# Reading a nanobody interface on an oxalate-binding protein

The surface covered by this binder is made of a strand near the target's N-terminus, the loop that follows it, and parts of other strands nearby. It offers exposed backbone, hydrophobic side chains and charges of both signs. The target is an oxalate-binding protein from Eubacteriales, possibly a single domain of it, and the binder is a 119-residue nanobody. All structures and outcomes here are model predictions, and experiments might show something different.

Target sequence: MPIFKEKNTMVAENRFGGNGSVVTTHVLDEELYNGQIKLYSMTTLKPGCSIGFHKHEGNTETYFILTGKGEYNDNGTITEVSANDSTFTADGESHGLANIGTEDLVFMALIVNNPK

Starting nanobody: QVQLVESGGGLVQAGGSLRLSCAASGYTVSKADNGWYRQAPGKERELVAGIDILLGSSYYADSVKGRFTISRDNAKNTVYLQMNSLKPEDTAVYYCAAQLSYQSPYKYWGQGTQVTVSS

Backbone model:
Amino acid sequence: MPIFKEKNTMVAENRFGGNGSVVTTHVLDEELYNGQIKLYSMTTLKPGCSIGFHKHEGNTETYFILTGKGEYNDNGTITEVSANDSTFTADGESHGLANIGTEDLVFMALIVNNPK
Amino acid sequence: QVQLVESGGGLVQAGGSLRLSCAASGYTVSKADNGWYRQAPGKERELVAGIDILLGSSYYADSVKGRFTISRDNAKNTVYLQMNSLKPEDTAVYYCAAQLSYQSPYKYWGQGTQVTVSS
């Protein structure tokens, strides 16, 4: 039963029109997503960085906040998220997340594809 | 040698349309994050539109939603920006940009093409 110690880390600049870098580390080898998962990651936003507001089509997304404080845009409603908060974005909904704190905002992201 | 070459800019009346092309070489557009940015005189460069390769979805600045469409032609290795219902406020130099690998935050930029929308 494999343990993944080395992981694929990606850095997207200005993702969805946000500020700065989005650092995404896949916590599983992508081949294990089995067509059911589009992304399962530990994601980091440094202070001032953000994921721009965007829509999910054909999938859903959950964040689970590990550390830090964020400004979460839930379909246009702005709210604050912090450690131990969970979010859910349904198929057809939109969201974004900005680090408004002084520490790294670290969270798990899970994107699940809709059943065929 | 990565190159991005914009074309299709010009002078157009308000309400008109233009299609910008970004011919890419040295990388495959279907394997990169591609976007369009613009810069008006005296202003900061701003996002116009992008295609996120991770989700495979297009996204737009609020100011252009419903009027502009980003697309790509993988066979021609080209990214497009269809601009409809143009306004004088859309006047700017338009740049295409690409992030080729998520292993680096580096973005490649084209030289820009001028779009001028007259009233």

Residues are numbered sequentially along each chain, not by an antibody scheme. In the starting model, the nanobody's CDR2 gathers around target R15 and F16: D52 forms a salt bridge with the arginine, while D52, L55 and Y59 lie against the phenylalanine. CDR3 follows the target strand, where binder Q99 and Y102 hydrogen-bond to the backbone.

Each mutant is made from, and compared with, the best design so far, which we call the incumbent.

## D52E, Y59A, Y102V and P105G

This combination is predicted to be severely damaging. The model cannot place the mutant reliably, so we can only consider the old contacts. Binder D52 and Y59 serve target R15 and F16, Y102 covers target M10 to A12, and P105 meets target E13. Two aromatic rings and a rigid proline go at once, and no single mutation can be blamed.

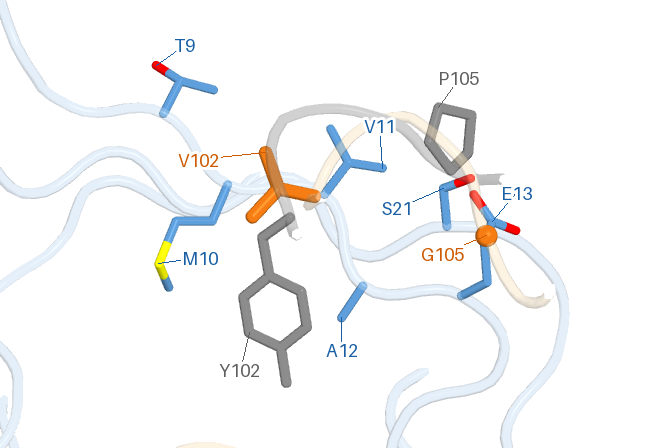
Y102V and P105G laid onto the earlier pose, with old side chains in gray, new ones in orange and target residues, including M10 to E13, in blue. Each close-up shows one of several predicted models, with close polar atoms joined by dashes; the text goes by what most predictions agree on, which may be fewer bonds.

## S57W, Y102I, P105Y and K107Y

Computed binding goes down sharply with these four mutations, and no dependable pose emerges. In the incumbent, S57 only grazes target F16, Y102 lies along the strand, and P105 and K107 touch target E13. Three new aromatic side chains may crowd the interface, or the loss of Y102 may be responsible.

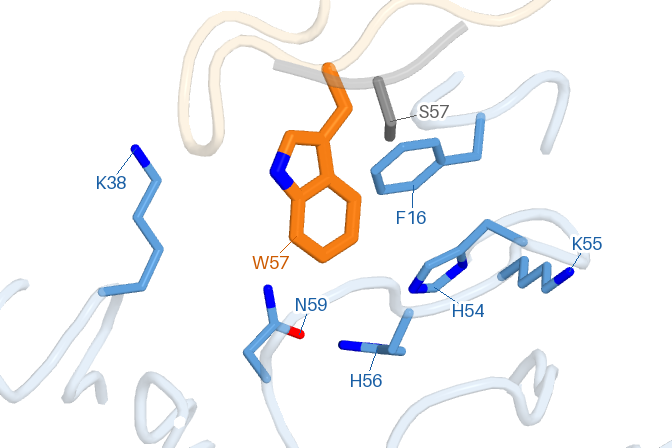
S57W beside target F16, K38 and H54 to H56.

## D52E, L54Y, Y59T and Y102F

The mutant is predicted to bind far more weakly, with its position on the target unresolved. The mutations lengthen the salt-bridging acid, enlarge the leucine that contacts target M10, R15 and L39, and remove a ring from beside target F16. Y102F deletes only a hydroxyl, but its effect cannot be separated from the rest.

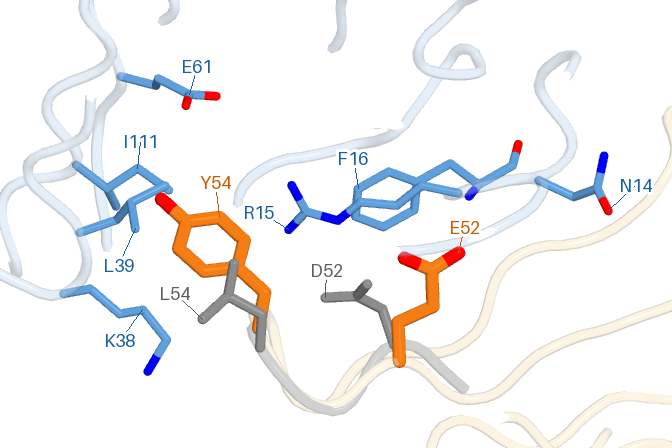
L54Y and D52E laid onto the earlier pose, near target R15, F16, K38 and L39.

## Y59F

Y59F is predicted to be neutral. Phenylalanine rests against target F16 just as tyrosine does, which suggests that the hydroxyl contributes little. The starting design remains the incumbent.

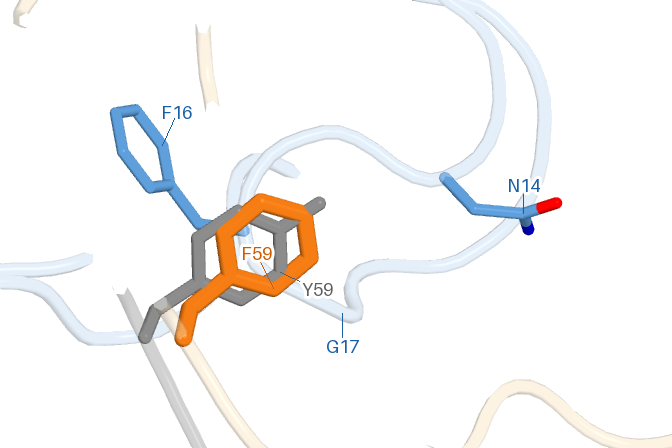
Y59F with target N14, F16 and G17.

## Y59E

With glutamate at the same position, the modelled interface deteriorates. The tyrosine's contact with target F16 gives way to an uncertain pose. A flexible, charged side chain is probably a poor substitute for a ring beside this hydrophobic residue.

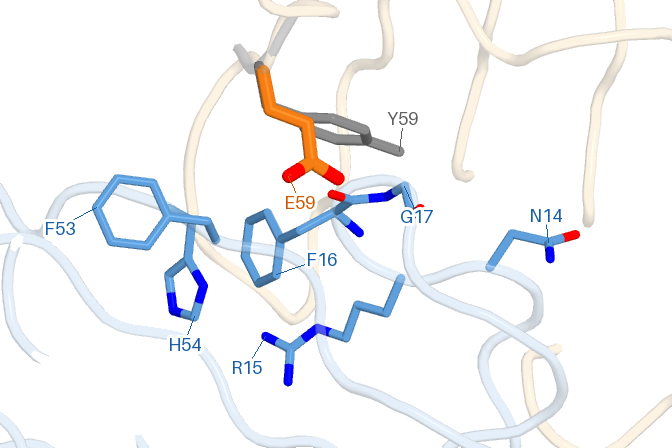
Y59E laid onto the earlier pose, beside the target loop from N14 to G17.

## I53L

I53L in CDR2 is predicted to be advantageous, and it becomes the incumbent. Neither isoleucine nor leucine makes a steady contact with the target here, so the contacts do not explain the gain. An indirect effect on the loop is possible.

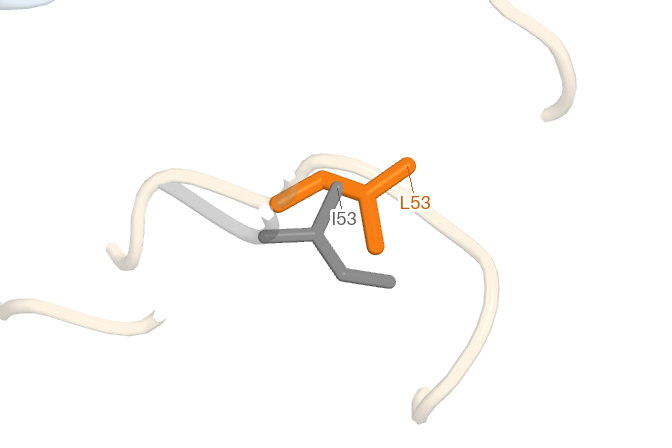
I53L, with no target residue close enough to be drawn.

## Q103K

Q103K is predicted to be tolerated, without benefit, and is not kept. In the current incumbent this CDR3 glutamine only brushes target N8 and T9, and lysine finds no lasting partner. There seems to be little to lose at this edge.

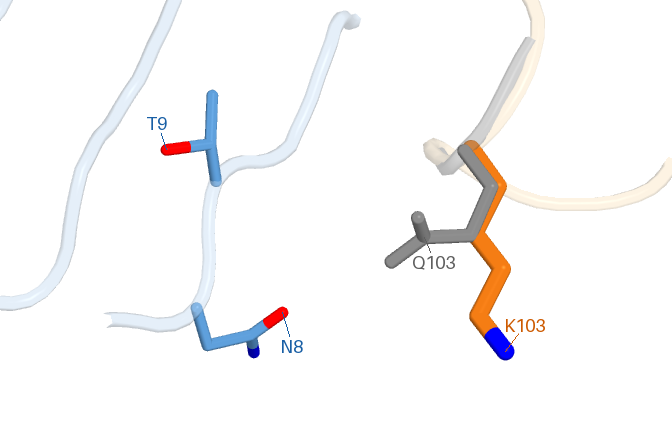
Q103K near target N8 and T9.

## Y59V

Computed binding goes down steeply with Y59V, and the model no longer settles on a pose. Valine is hydrophobic, but it is short and probably cannot cover target F16 as tyrosine does. Taken with the phenylalanine and glutamate mutants, this suggests that binder position 59 needs an aromatic ring.

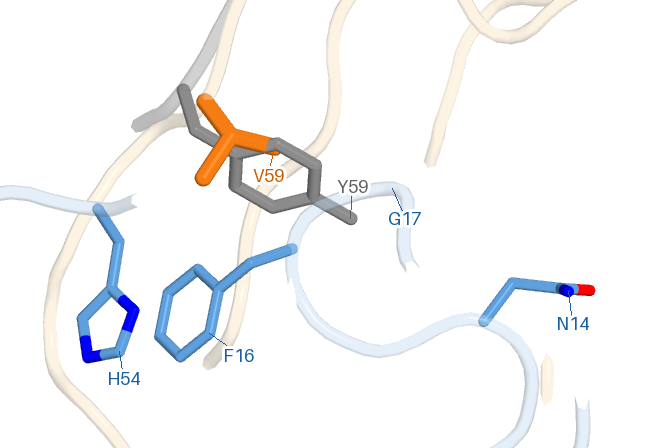
Y59V laid onto the earlier pose, near target N14, F16 and G17.

## K107F

The K107F mutant is predicted to bind more tightly and takes over as incumbent. Both lysine and phenylalanine lie against target E13. Opposite charges may look like the better pairing, but the lysine forms no salt bridge in the model, and a ring can cover the nonpolar stem of a glutamate.

The pose also shifts. Framework Y37 gains a hydrogen bond to target N14, L55 gains contact with target H56, and L54 trades target R15 for K38. Binder Q99 and Y102 lose their hydrogen bonds to the backbone of target V11. The benefit may therefore come from the rearrangement as a whole.

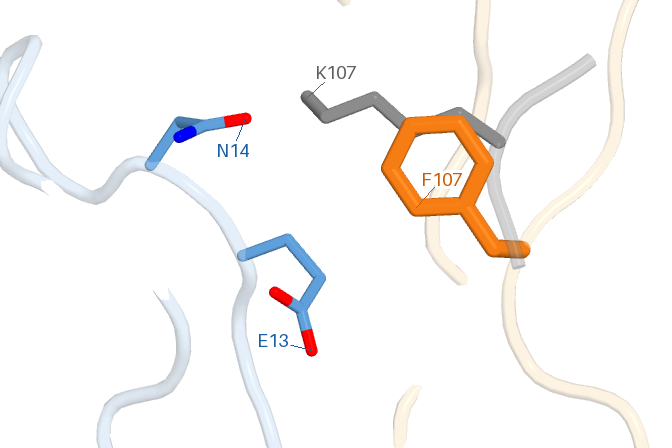
K107F beside target E13 and N14.

## L55S

L55S is predicted to be strongly deleterious. The CDR2 leucine sits against target F16 and H56, whereas serine makes only glancing contact with F16 and K38. Binder D52 and L54 pick up contacts with target R15, and L54 also trades target K38 for M10, but this does not compensate. A small polar side chain probably leaves the space by the two target rings underfilled.

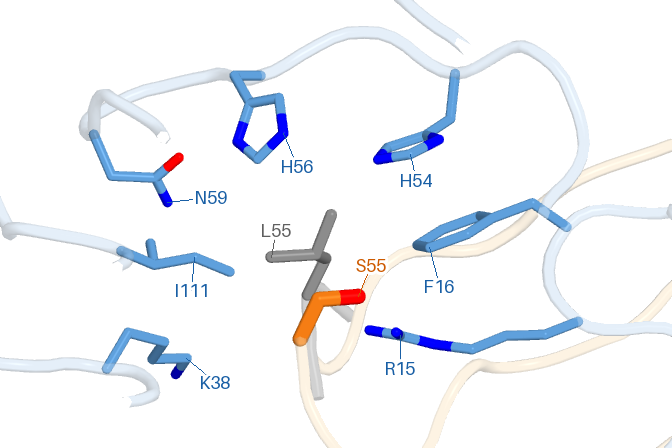
L55S among target residues including F16, K38 and H56.

## S101D

Computed binding goes down with S101D. The CDR3 serine contacts target M10, while aspartate holds no steady contact. Binder Y106 also loses its contact with target V11 and its hydrogen bond to E13, although a few contacts form elsewhere. A carboxylate, which is costly to remove from water, plausibly fits badly beside methionine.

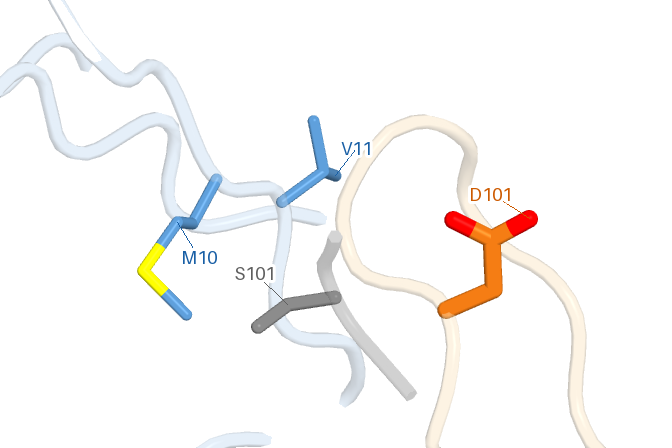
S101D near target M10 and V11.

## L53V

L53V is predicted to be neutral, so leucine stays. Neither side chain engages the target consistently. Valine is branched near the backbone like the original isoleucine, so the earlier gain cannot simply be credited to removing that branch.

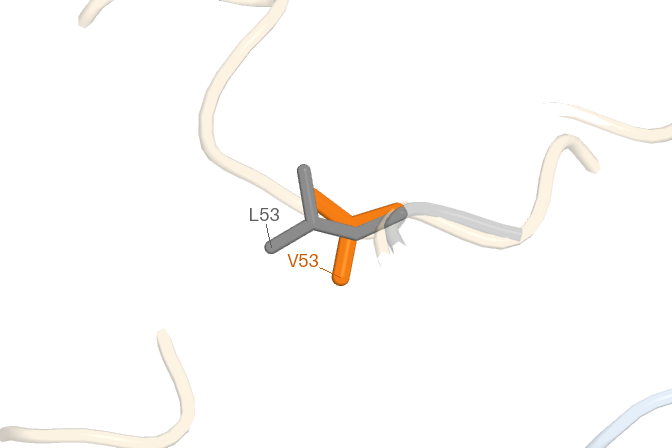
L53V, with no target residue near enough to appear.

## D33N, S57I, Q99G and L100V

With these four mutations the modelled interface improves, and all are carried into the new incumbent. In CDR1, D33 has no steady contact, but N33 hydrogen-bonds to the backbone of target V11 and touches A12. An amide can donate a hydrogen bond, which a charged aspartate cannot. In CDR2, I57 makes full contact with target F16, which serine only skims.

In CDR3, Q99G gives up contact with target A12 and E13, including a hydrogen bond to the E13 backbone. G99 and the previously detached position 100, now valine, touch the strand only lightly. Framework Y37 switches its hydrogen bond from target N14 to the E13 backbone and L47 meets N14, while Y106 loses its bond to E13. Glycine may make room for this arrangement, but no mutation is tested alone, so the credit belongs to the set.

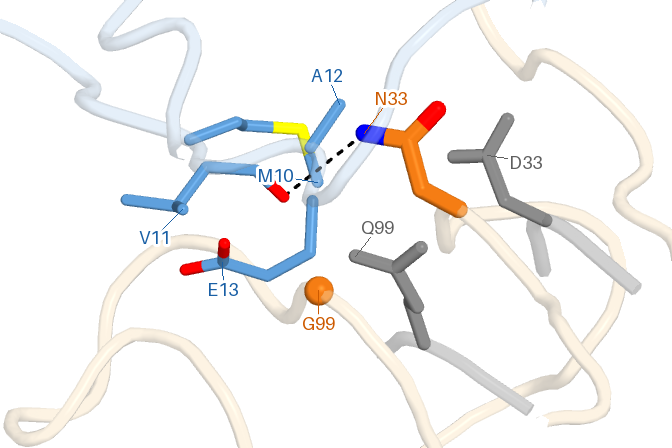
Q99G and D33N along the target strand from M10 to E13.

## S101W

S101W is predicted to be damaging. Where serine touches only target M10, tryptophan spreads across N8, T9, M10, T24 and H26. However, binder N33 loses its hydrogen bond to target V11, and F107 loses contact with that residue too. The large ring may disturb the fit along the strand, a reminder that more contact at one position need not help the whole interface.

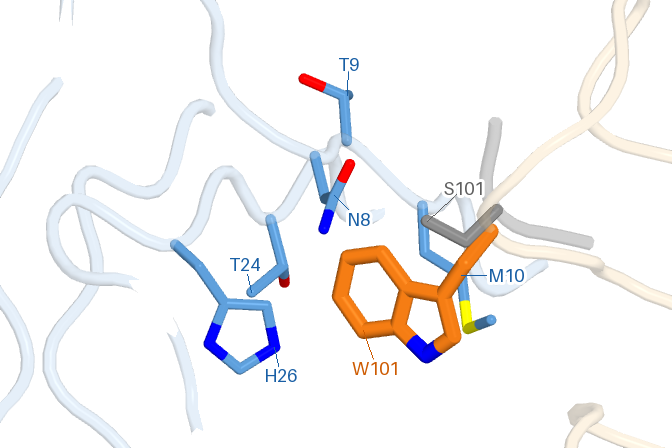
S101W with target N8, T9, M10, T24 and H26.

## D52N

The D52N mutant is predicted to bind much more weakly, and it cannot be placed with confidence. Aspartate forms the salt bridge to target R15 and touches F16. Asparagine has nearly the same shape but no charge, so the charge is the likely requirement.

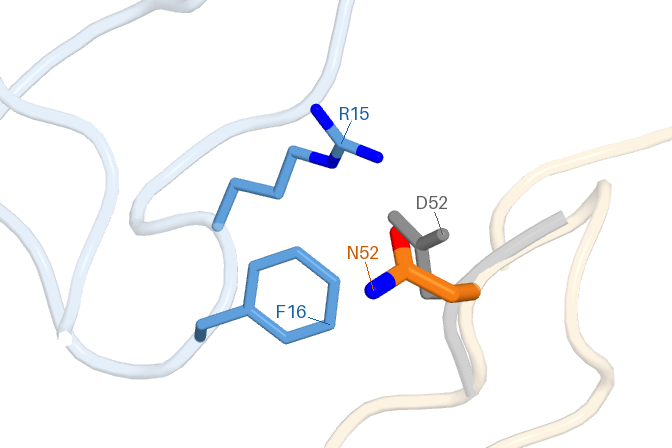
D52N laid onto the earlier pose, beside target R15 and F16.

## A32D

A32D in CDR1 is predicted to be deleterious. Alanine lightly touches target M10, and aspartate loses even that. Neighboring N33 and framework Y37 lose their hydrogen bonds to the target backbone, with Y37 returning to target N14 and L47 leaving it. As with S101D, an acid near M10 appears to unsettle contacts along the strand.

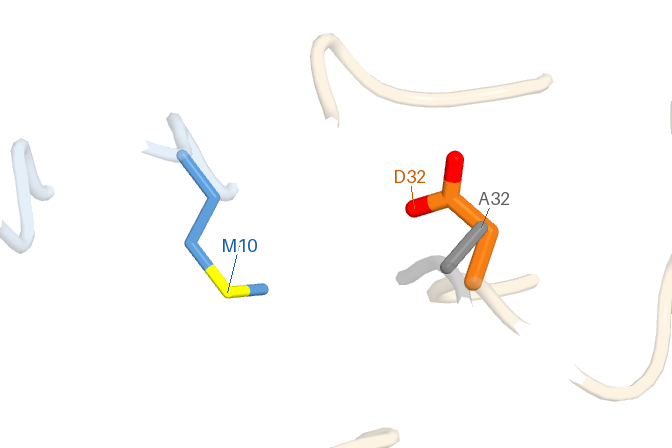
A32D near target M10.

## D52E, L55T, Y106F and F107G

The modelled interface deteriorates greatly with this set, leaving no trustworthy pose. It alters the salt bridge to target R15, shrinks the leucine that meets target F16, K38 and H56, and changes both CDR3 rings over target T9, V11 and E13. Every mutant containing D52E fares badly, but each carries other mutations, so the effect of glutamate alone is unknown.

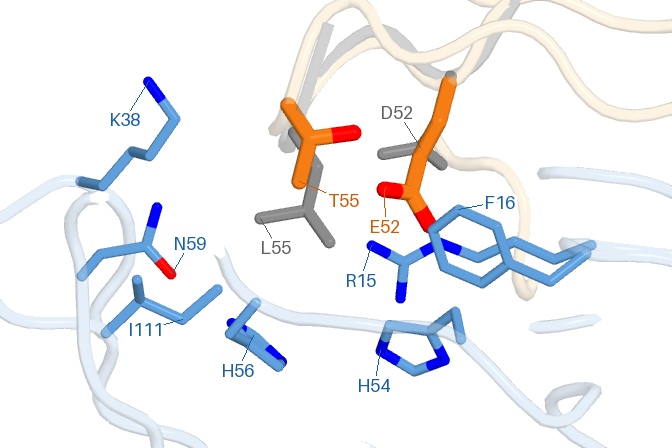
L55T and D52E laid onto the earlier pose, near target R15, F16, K38 and H56.

## I57V

I57V is predicted to be tolerated, with no gain, and isoleucine is retained. Valine keeps the contact with target F16, suggesting that the extra carbon matters little.

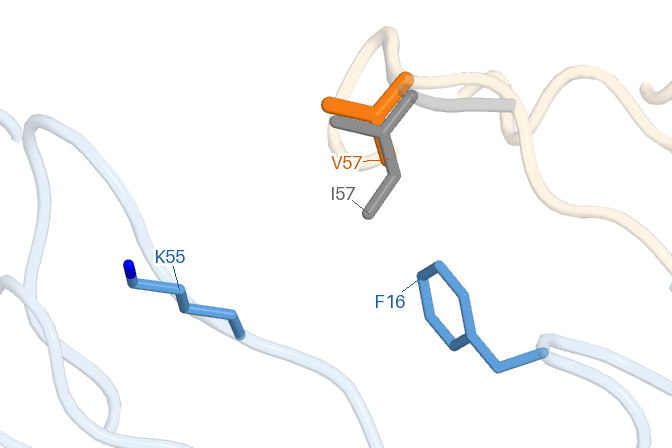
I57V with target F16 and K55.

## The final design

The best design overall carries D33N, I53L, S57I, Q99G, L100V and K107F. It is predicted to bind far more tightly than the starting nanobody, and its interface is modelled with confidence.

Final nanobody: QVQLVESGGGLVQAGGSLRLSCAASGYTVSKANNGWYRQAPGKERELVAGIDLLLGISYYADSVKGRFTISRDNAKNTVYLQMNSLKPEDTAVYYCAAGVSYQSPYFYWGQGTQVTVSS

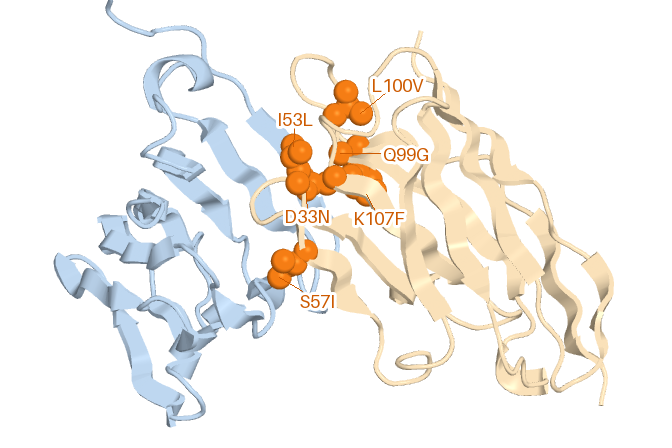
The final complex, with the target in pale blue, the binder in pale orange and side chains that differ from the start as orange spheres.

## What this target wants from a binder

At target R15 and F16, the predictions favor a salt bridge surrounded by hydrophobic packing. That means aspartate at binder position 52, a sizeable nonpolar residue such as leucine at 55, and tyrosine or phenylalanine at 59. Isoleucine and valine serve about equally at 57.

Along the target strand, the favored design offers hydrogen bonds to the backbone from binder N33 and Y37, with glycine nearby at 99. The rings of Y106 and F107 cover target T9, V11 and E13. Small, uncharged side chains suit binder positions 32 and 101 beside target M10. Binder L53 also reaches M10 in the final model, though valine did about as well when tried there.

The predictions argue against removing the charge at binder position 52, replacing the ring at 59 with a nonaromatic side chain, or shrinking 55 to serine. They also disfavor acids beside target M10 and the bulk of tryptophan at binder position 101.